# Minibinder design against Endonuclease III

The target is Endonuclease III, with this sequence: MKKDVDIGNIYEILKKVVKSYKVPVVDLIKIKTQSHFNVLVATILSARTKDETTIKVCERLFSKVKDAEGLKRLSKKEIEKLIYPVGFYKTKAGYLKELPTVLKEEFDGKIPSDIDDLLKLPGVGRKTANLVRVVGFKKPAMAIDVHCQRIFNRLGYIKTKTPLETEMVLRRKLPKKYWERINYLFVAFGQNICRPVSPWCSKCPIINYCNQVGVEKKR

The starting minibinder: MNRELRRFERRALRLFFRYQRTGDDDYLDRFMNLVDDFFDEYGADDLVNEFANDWDELESLGLSREDYDRLFLRLFRRMLRRFRRRQ

Structure prediction before any mutation:
Amino acid sequence: MKKDVDIGNIYEILKKVVKSYKVPVVDLIKIKTQSHFNVLVATILSARTKDETTIKVCERLFSKVKDAEGLKRLSKKEIEKLIYPVGFYKTKAGYLKELPTVLKEEFDGKIPSDIDDLLKLPGVGRKTANLVRVVGFKKPAMAIDVHCQRIFNRLGYIKTKTPLETEMVLRRKLPKKYWERINYLFVAFGQNICRPVSPWCSKCPIINYCNQVGVEKKR
Amino acid sequence: MNRELRRFERRALRLFFRYQRTGDDDYLDRFMNLVDDFFDEYGADDLVNEFANDWDELESLGLSREDYDRLFLRLFRRMLRRFRRRQ
């Protein structure tokens, strides 16, 4: 039975439900610091890392490092100690060690906002770049998080295979008024209910709008 | 090297699939630390970066458990193959 994927009603329902969920860590860092540098670093560190861990690490790191010059003064090993135990902390310490040089040599010491420029930064893939643009710079760009692609496909709103294809389709199909907040809502929803493996469809507040495409095991 | 690499692969995949079975994030953390330590020792962190980016893309697909596991193994073993070629 095909259900109507009413994105407007889905959006309003999630706005209410997500209030009871935790604020995503990158948004919290933006609110607390208003720093493009801190948002960029927090976003790099947050990859495959629990929000609780990222918060603690960022508090420790930002107490000692205020900008790229502060990072430059630390050795890779010192950075490793400061960011332990984020996921892949040794690899990420390498990114942070290289970051000051790349910013100085390529971008006059400033954090770029353009997507292609962000992708030149160490440890910054498309997901990270889009998140920095949306949260850090508040650009009218749709950050395509892994949750957004998964959830929109499960709903049956889109049919896509890559984050880039997802972004392209959503830019055409999703009304712009939803762009700014949809990523935040879907990240929170995807972390709590519509999880990557075995989503909680029995508890899903938007089940009546969902075609459950590709959902084989559920709770 | 080949013996050490096979031992590393066995240990890493044991941790990852134990995480998949239990949902216990400790196993995922241990998996990431093991991979991170191994490749850092050989100056090959760029391979971990490539694997992590591909893993992010895999996570976005909403795959069945079986398809996810199959593709994850392919990505992980590609990282090992690229590492082996450098040696």

Every structure and effect described here is a computed prediction rather than a measurement.

## Mutant 1: asparagine 33 to isoleucine, serine 60 to isoleucine

Relative to the starting design, these two binder mutations are predicted to disfavor complex formation. Ile33, in helix 2, rests against target Tyr84 and Tyr89. Ile60, in helix 3, adds contact with target Pro163 but loses the hydrogen bonds Ser60 makes to target Gln149 and Arg150. The added nonpolar contact may not repay that loss, and neither mutation is kept.

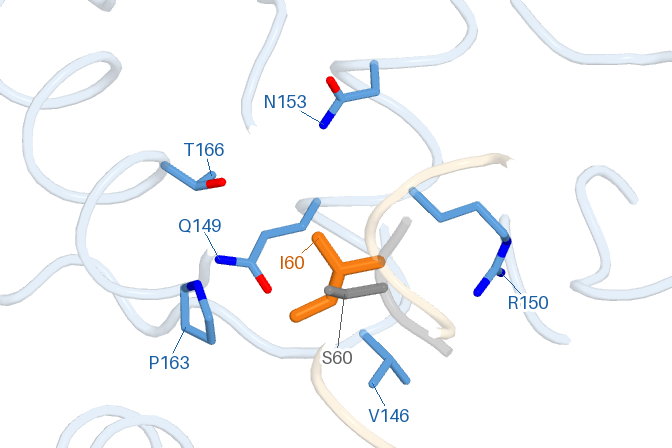
Serine 60 to isoleucine near target Val146, Gln149, Arg150 and Pro163, with the old side chain gray, the new one orange and target residues blue. These views use one predicted model apiece and draw its polar contacts as dashes; a bond that most other predictions lack is treated as absent in the text.

## Mutant 2: methionine 32 to glutamine

This variant is predicted to be far less able to bind. Binder Met32, in helix 2, lies against target Arg48, Gly87 and Phe88. Glutamine has a similar length but a polar tip, which may cost nonpolar contact here. No reliable bound structure emerges to check that idea, and Met32 stays.

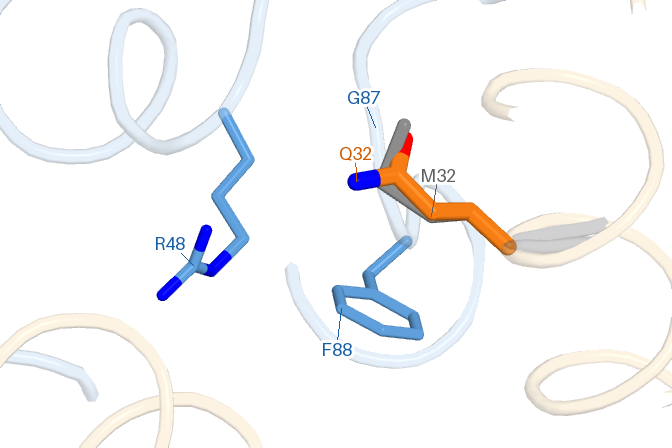
Methionine 32 to glutamine, overlaid on the earlier pose beside target Arg48, Gly87 and Phe88.

## Mutant 3: aspartate 45 to glutamine

Against the best design so far, the mutant has the advantage in predicted binding. Binder Asp45, in helix 3, simply rests on target Thr91. The longer, neutral glutamine hydrogen-bonds to the backbone of target Lys90, which may explain the gain. Gln45 is carried forward.

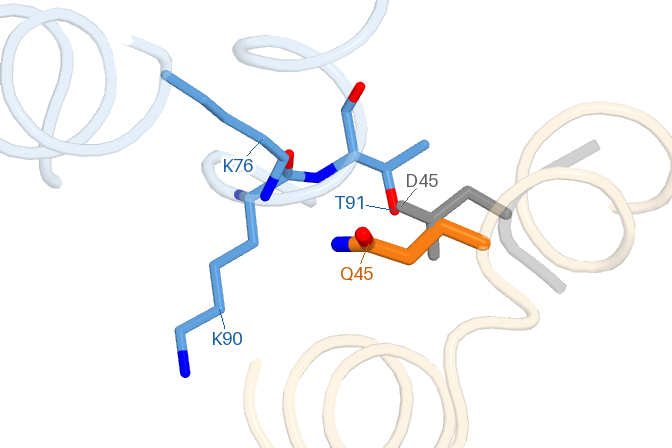
Aspartate 45 to glutamine near target Lys76, Lys90 and Thr91.

## Mutant 4: serine 64 to threonine

The predicted outcome is essentially no change in affinity. Either side chain at this binder loop position touches target Glu216, so the extra methyl group seems to add little. Ser64 stays.

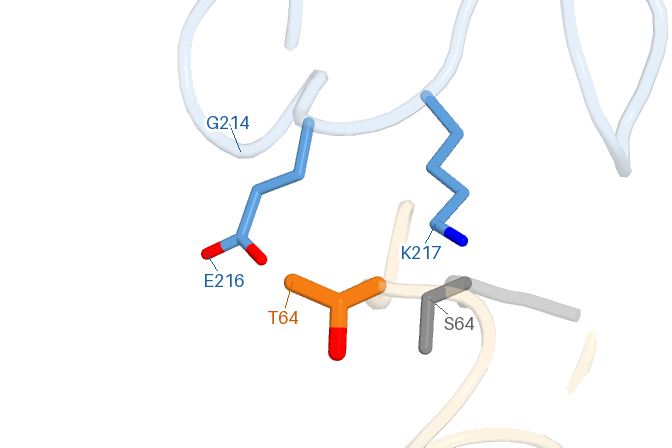
Serine 64 to threonine near target Gly214, Glu216 and Lys217.

## Mutant 5: aspartate 37 to threonine

Relative to the best design so far, this mutation seems to leave predicted complex formation unaffected. Binder Asp37, in helix 2, forms a salt bridge with target Lys90, which threonine only grazes. The bridge appears dispensable, perhaps because binder Asp36 and Asp40 also engage that lysine. Asp37 stays.

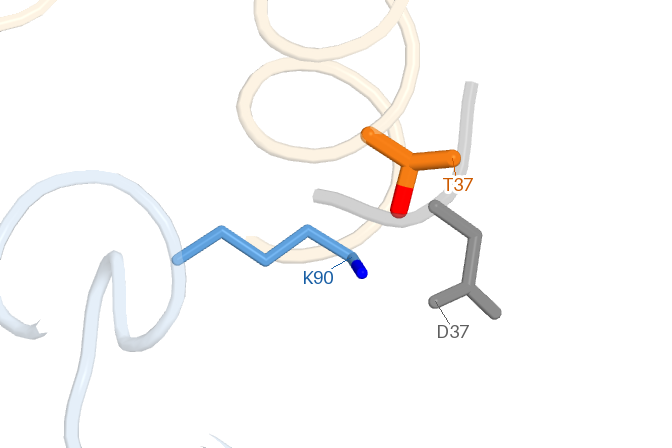
Aspartate 37 to threonine beside target Lys90.

## Mutant 6: methionine 32 to glutamine, leucine 63 to methionine

This variant is expected to be less able to bind. Binder Gln32 hydrogen-bonds to the backbone of target Arg48 and still meets Phe88, but lacks methionine's packing against Gly87. Binder loop position 63 hardly reaches the target with either side chain. The contacts do not settle which mutation is responsible, and both are dropped.

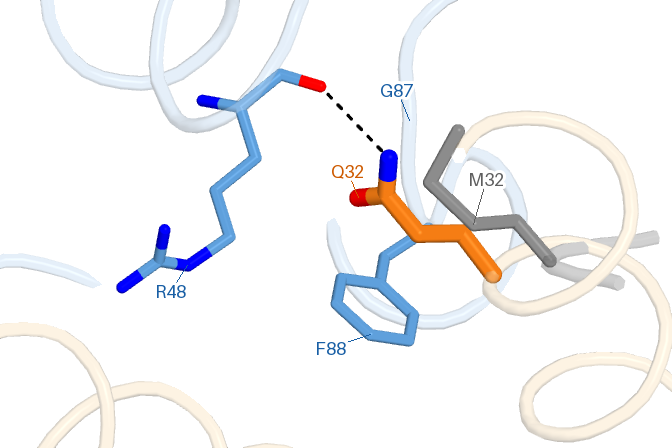
Methionine 32 to glutamine near target Arg48, Gly87 and Phe88.

## Mutant 7: asparagine 53 to histidine, glutamate 59 to proline

In predicted binding, the best design so far has a large advantage over this mutant. Both positions, in binder helix 3, make marginal contact at most, before and after. Yet the binder shifts, and its Gln45 trades the hydrogen bond to target Lys90 for one to Thr91. Proline lacks the backbone NH that a helix relies on, so distortion is plausible, though its effect is not isolated. Neither mutation is kept.

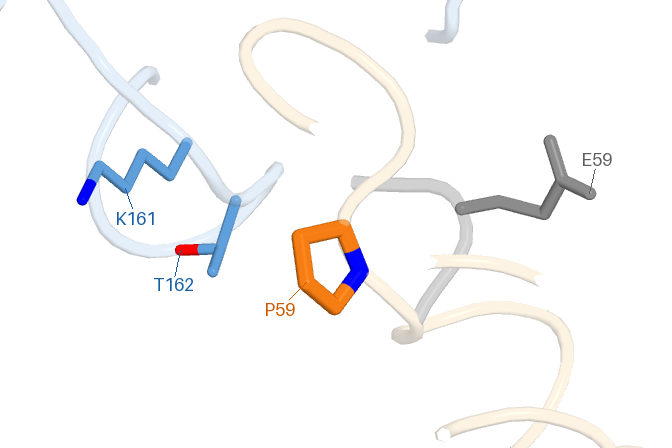
Glutamate 59 to proline near target Lys161 and Thr162, with the old binder overlaid on the new pose.

## Mutant 8: valine 48 to alanine, aspartate 56 to asparagine

The predicted outcome is a large loss of affinity. In binder helix 3, Val48 sits against target Phe88 and Thr91, while Asp56 forms a salt bridge with target Arg48 and touches Lys127. The mutant has no dependable pose. Lost nonpolar bulk, lost charge or both could be the cause, and the pair is discarded.

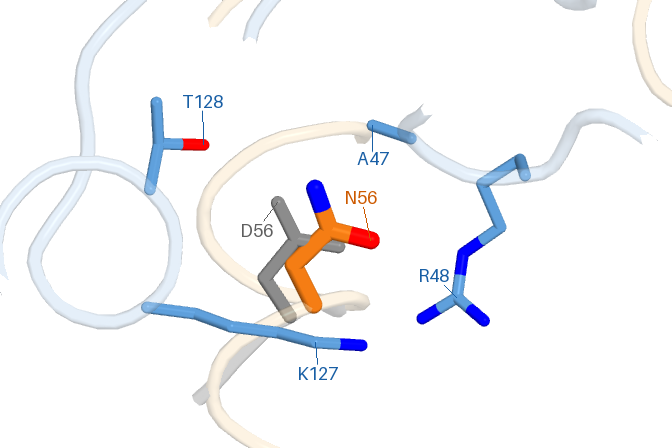
Aspartate 56 to asparagine, overlaid on the earlier pose near target Arg48 and Lys127.

## Mutant 9: aspartate 56 to lysine, glutamate 59 to asparagine

Compared with the best design so far, these mutations are predicted to strongly disfavor complex formation. Both remove binder acids near target Arg48, and Lys56 puts a positive charge where the salt bridge was. Repulsion from target Arg48 and Lys127 is plausible, but the mutant cannot be placed with confidence. Neither mutation is kept.

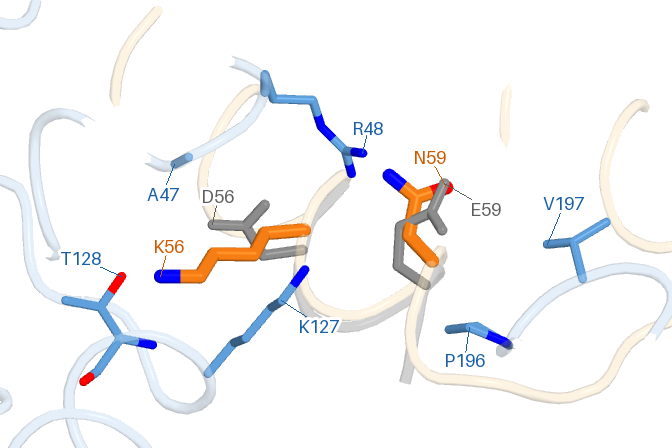
Aspartate 56 to lysine and glutamate 59 to asparagine, overlaid on the earlier pose near target Arg48, Lys127 and Pro196.

## Mutant 10: methionine 32 to phenylalanine, glutamate 59 to lysine

This variant is predicted to be much less able to bind. A rigid ring may fit poorly where the binder's flexible Met32 meets target Gly87 and Phe88, and binder Lys59 may repel target Arg48. With no trustworthy pose, these remain guesses. Both mutations are dropped.

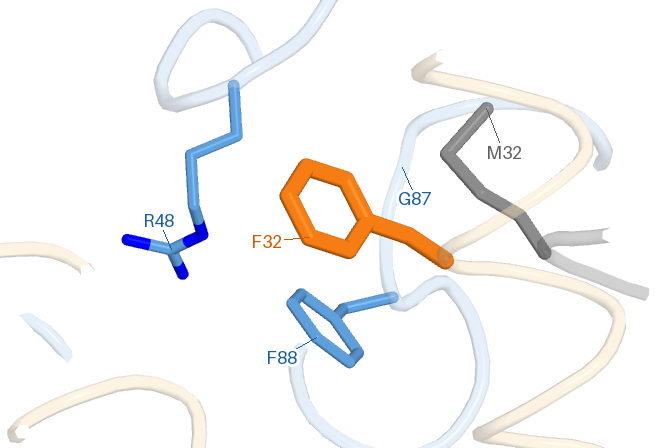
Methionine 32 to phenylalanine near target Arg48, Gly87 and Phe88.

## Mutant 11: alanine 52 to arginine, asparagine 53 to glutamine

In predicted binding, the mutant and the best design so far are about tied. Binder Ala52, in helix 3, only brushes target Phe88. Arginine lies against that ring and hydrogen-bonds to target Tyr95, but its charge approaches target Lys92, possibly cancelling the benefit. Binder Gln53 makes no lasting contact. Neither mutation is kept.

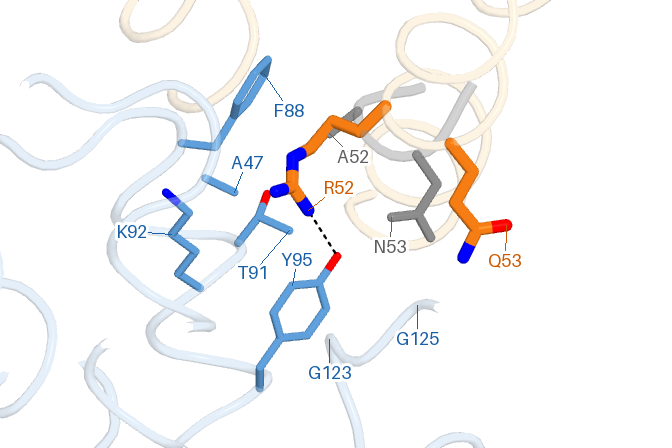
Alanine 52 to arginine and asparagine 53 to glutamine near target Phe88, Lys92, Tyr95 and Gly125.

## Mutant 12: alanine 52 to isoleucine, serine 60 to glutamine

The predicted outcome is a gain of affinity. Binder Ile52 packs against target Phe88 without bringing in a charge. Binder Gln60 gives up serine's contact with target Val146 and only skims Lys127. The binder also shifts, and its Ser64 leaves target Glu216. Better coverage of target Phe88 is an appealing explanation, but the mutations are not tested apart. Both are carried forward.

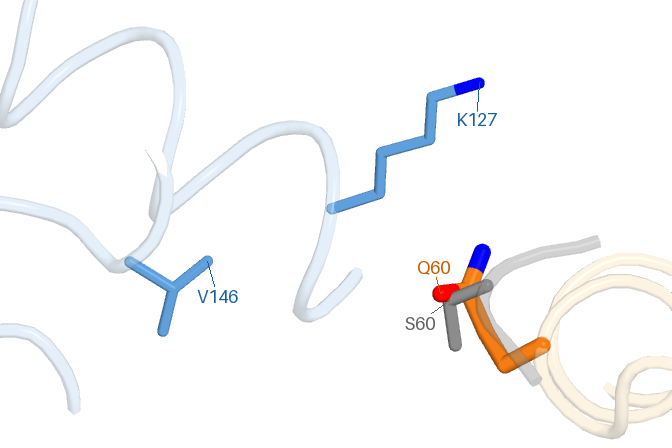
Serine 60 to glutamine near target Lys127 and Val146.

## Mutant 13: aspartate 37 to asparagine, glutamine 45 to arginine

Relative to the best design so far, this pair seems to leave predicted complex formation about the same. Binder Asn37 swaps the salt bridge to target Lys90 for a hydrogen bond. Binder Arg45 loses glutamine's hydrogen bonds to target Lys90 and Thr91, but extends along Gly94 and Tyr95 and forms a salt bridge with Glu98. Binder Asp40 also loses its bridge to target Lys90. Gains and losses may balance, and neither mutation is kept.

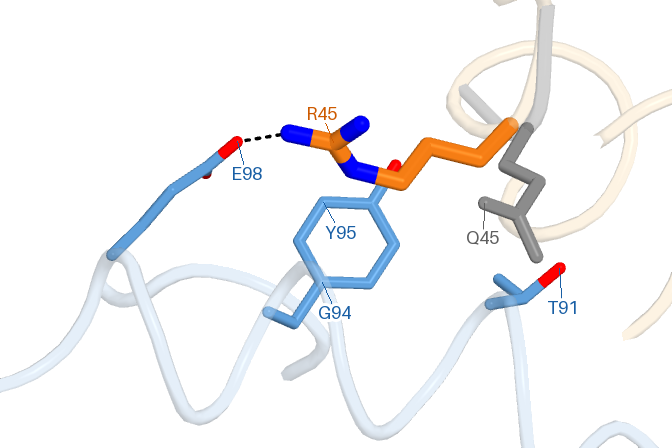
Glutamine 45 to arginine near target Thr91, Gly94, Tyr95 and Glu98, with the old binder overlaid on the new pose.

## Mutant 14: methionine 32 to glutamine, asparagine 33 to histidine

This variant is expected to be better able to bind. Binder Gln32 hydrogen-bonds to the backbone of target Arg48 while preserving methionine's packing on Gly87 and Phe88. Where binder Asn33 scarcely reaches target Tyr89, His33 lies against Pro85 and Tyr89 and hydrogen-bonds to the backbone of Pro85 and Val86.

Gln32 fares poorly in mutants 2 and 6, so its value seems to depend on context. His33 may anchor this target loop, though the binder has also changed at positions 52 and 60 since those mutants. Both mutations are carried forward.

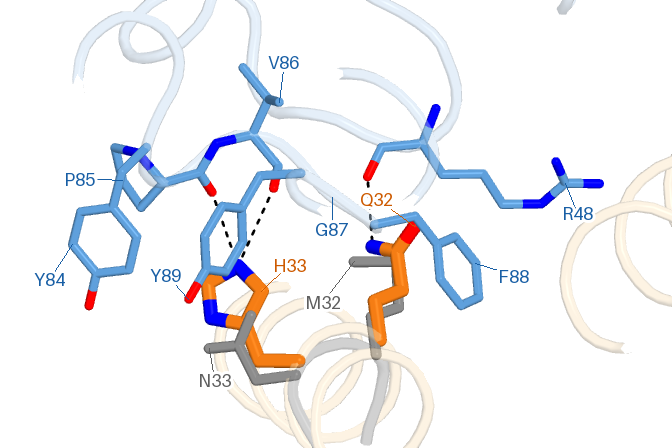
Methionine 32 to glutamine and asparagine 33 to histidine beside target Arg48 and the loop from Tyr84 to Tyr89.

## Mutant 15: glutamine 45 to serine, asparagine 49 to serine

Against this mutant, the best design so far has the advantage in predicted binding. Binder Gln45 now only brushes target Lys90 and Thr91, and Ser45 grazes Thr91 alone. Binder Ser49, in helix 3, retains asparagine's hydrogen bond and packing with target Tyr95. These small differences do not explain the decline. Neither mutation is kept.

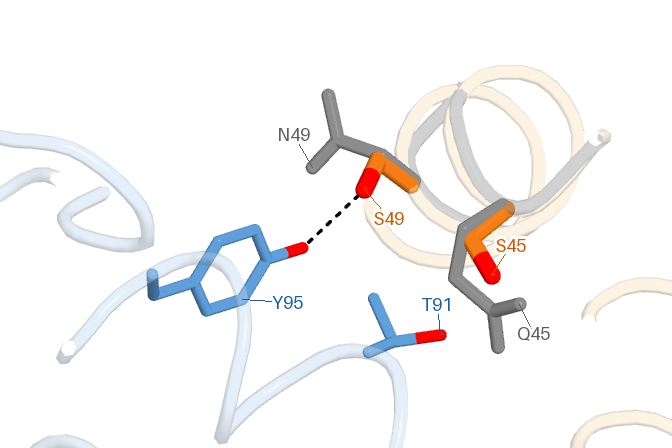
Glutamine 45 to serine and asparagine 49 to serine near target Thr91 and Tyr95, with the old binder overlaid on the new pose.

## Final design

The best design overall is mutant 14: MNRELRRFERRALRLFFRYQRTGDDDYLDRFQHLVDDFFDEYGAQDLVNEFINDWDELEQLGLSREDYDRLFLRLFRRMLRRFRRRQ

It carries Gln32, His33, Gln45, Ile52 and Gln60. Its interface is modelled with confidence, and it is predicted to bind far better than the starting design.

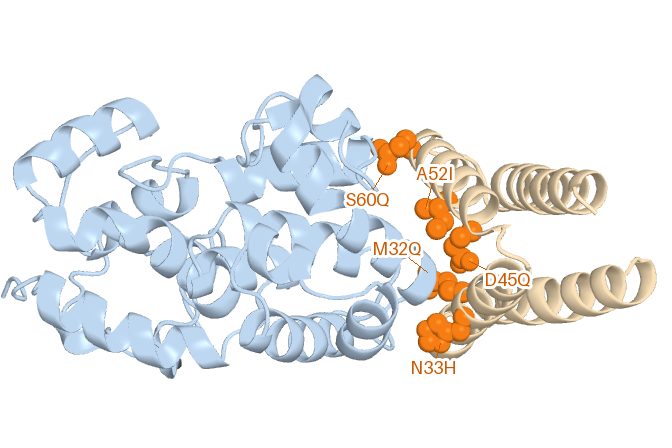
The final complex, with the target pale blue, the binder pale orange and side chains that differ from the start as orange spheres.

## What the target wants from a binder

The predictions favor surrounding target Phe88 with nonpolar side chains, here binder Val35, Val48, Ile52 and Trp55. Next to that patch, they favor hydrogen bonds to the target's backbone: from binder Gln32 and His33 as a pair, and from Asp36, which reaches target Tyr89, Lys90 and Thr91. Binder Asn49 adds a hydrogen bond to target Tyr95. At binder position 45, glutamine is preferred to aspartate, although its final contacts are slight.

Acidic side chains suit the target's positive charges. Binder Asp56 and Glu59 pair with target Arg48, Asp29 with Lys50, and Asp37 and Asp40 with Lys90, though Asp37 appears replaceable.

The predictions argue against introducing Gln32 alone. Drawing only on paired mutations, they also caution against removing the acids at binder positions 56 and 59, shrinking Val48, placing phenylalanine at 32 or putting proline in helix 3.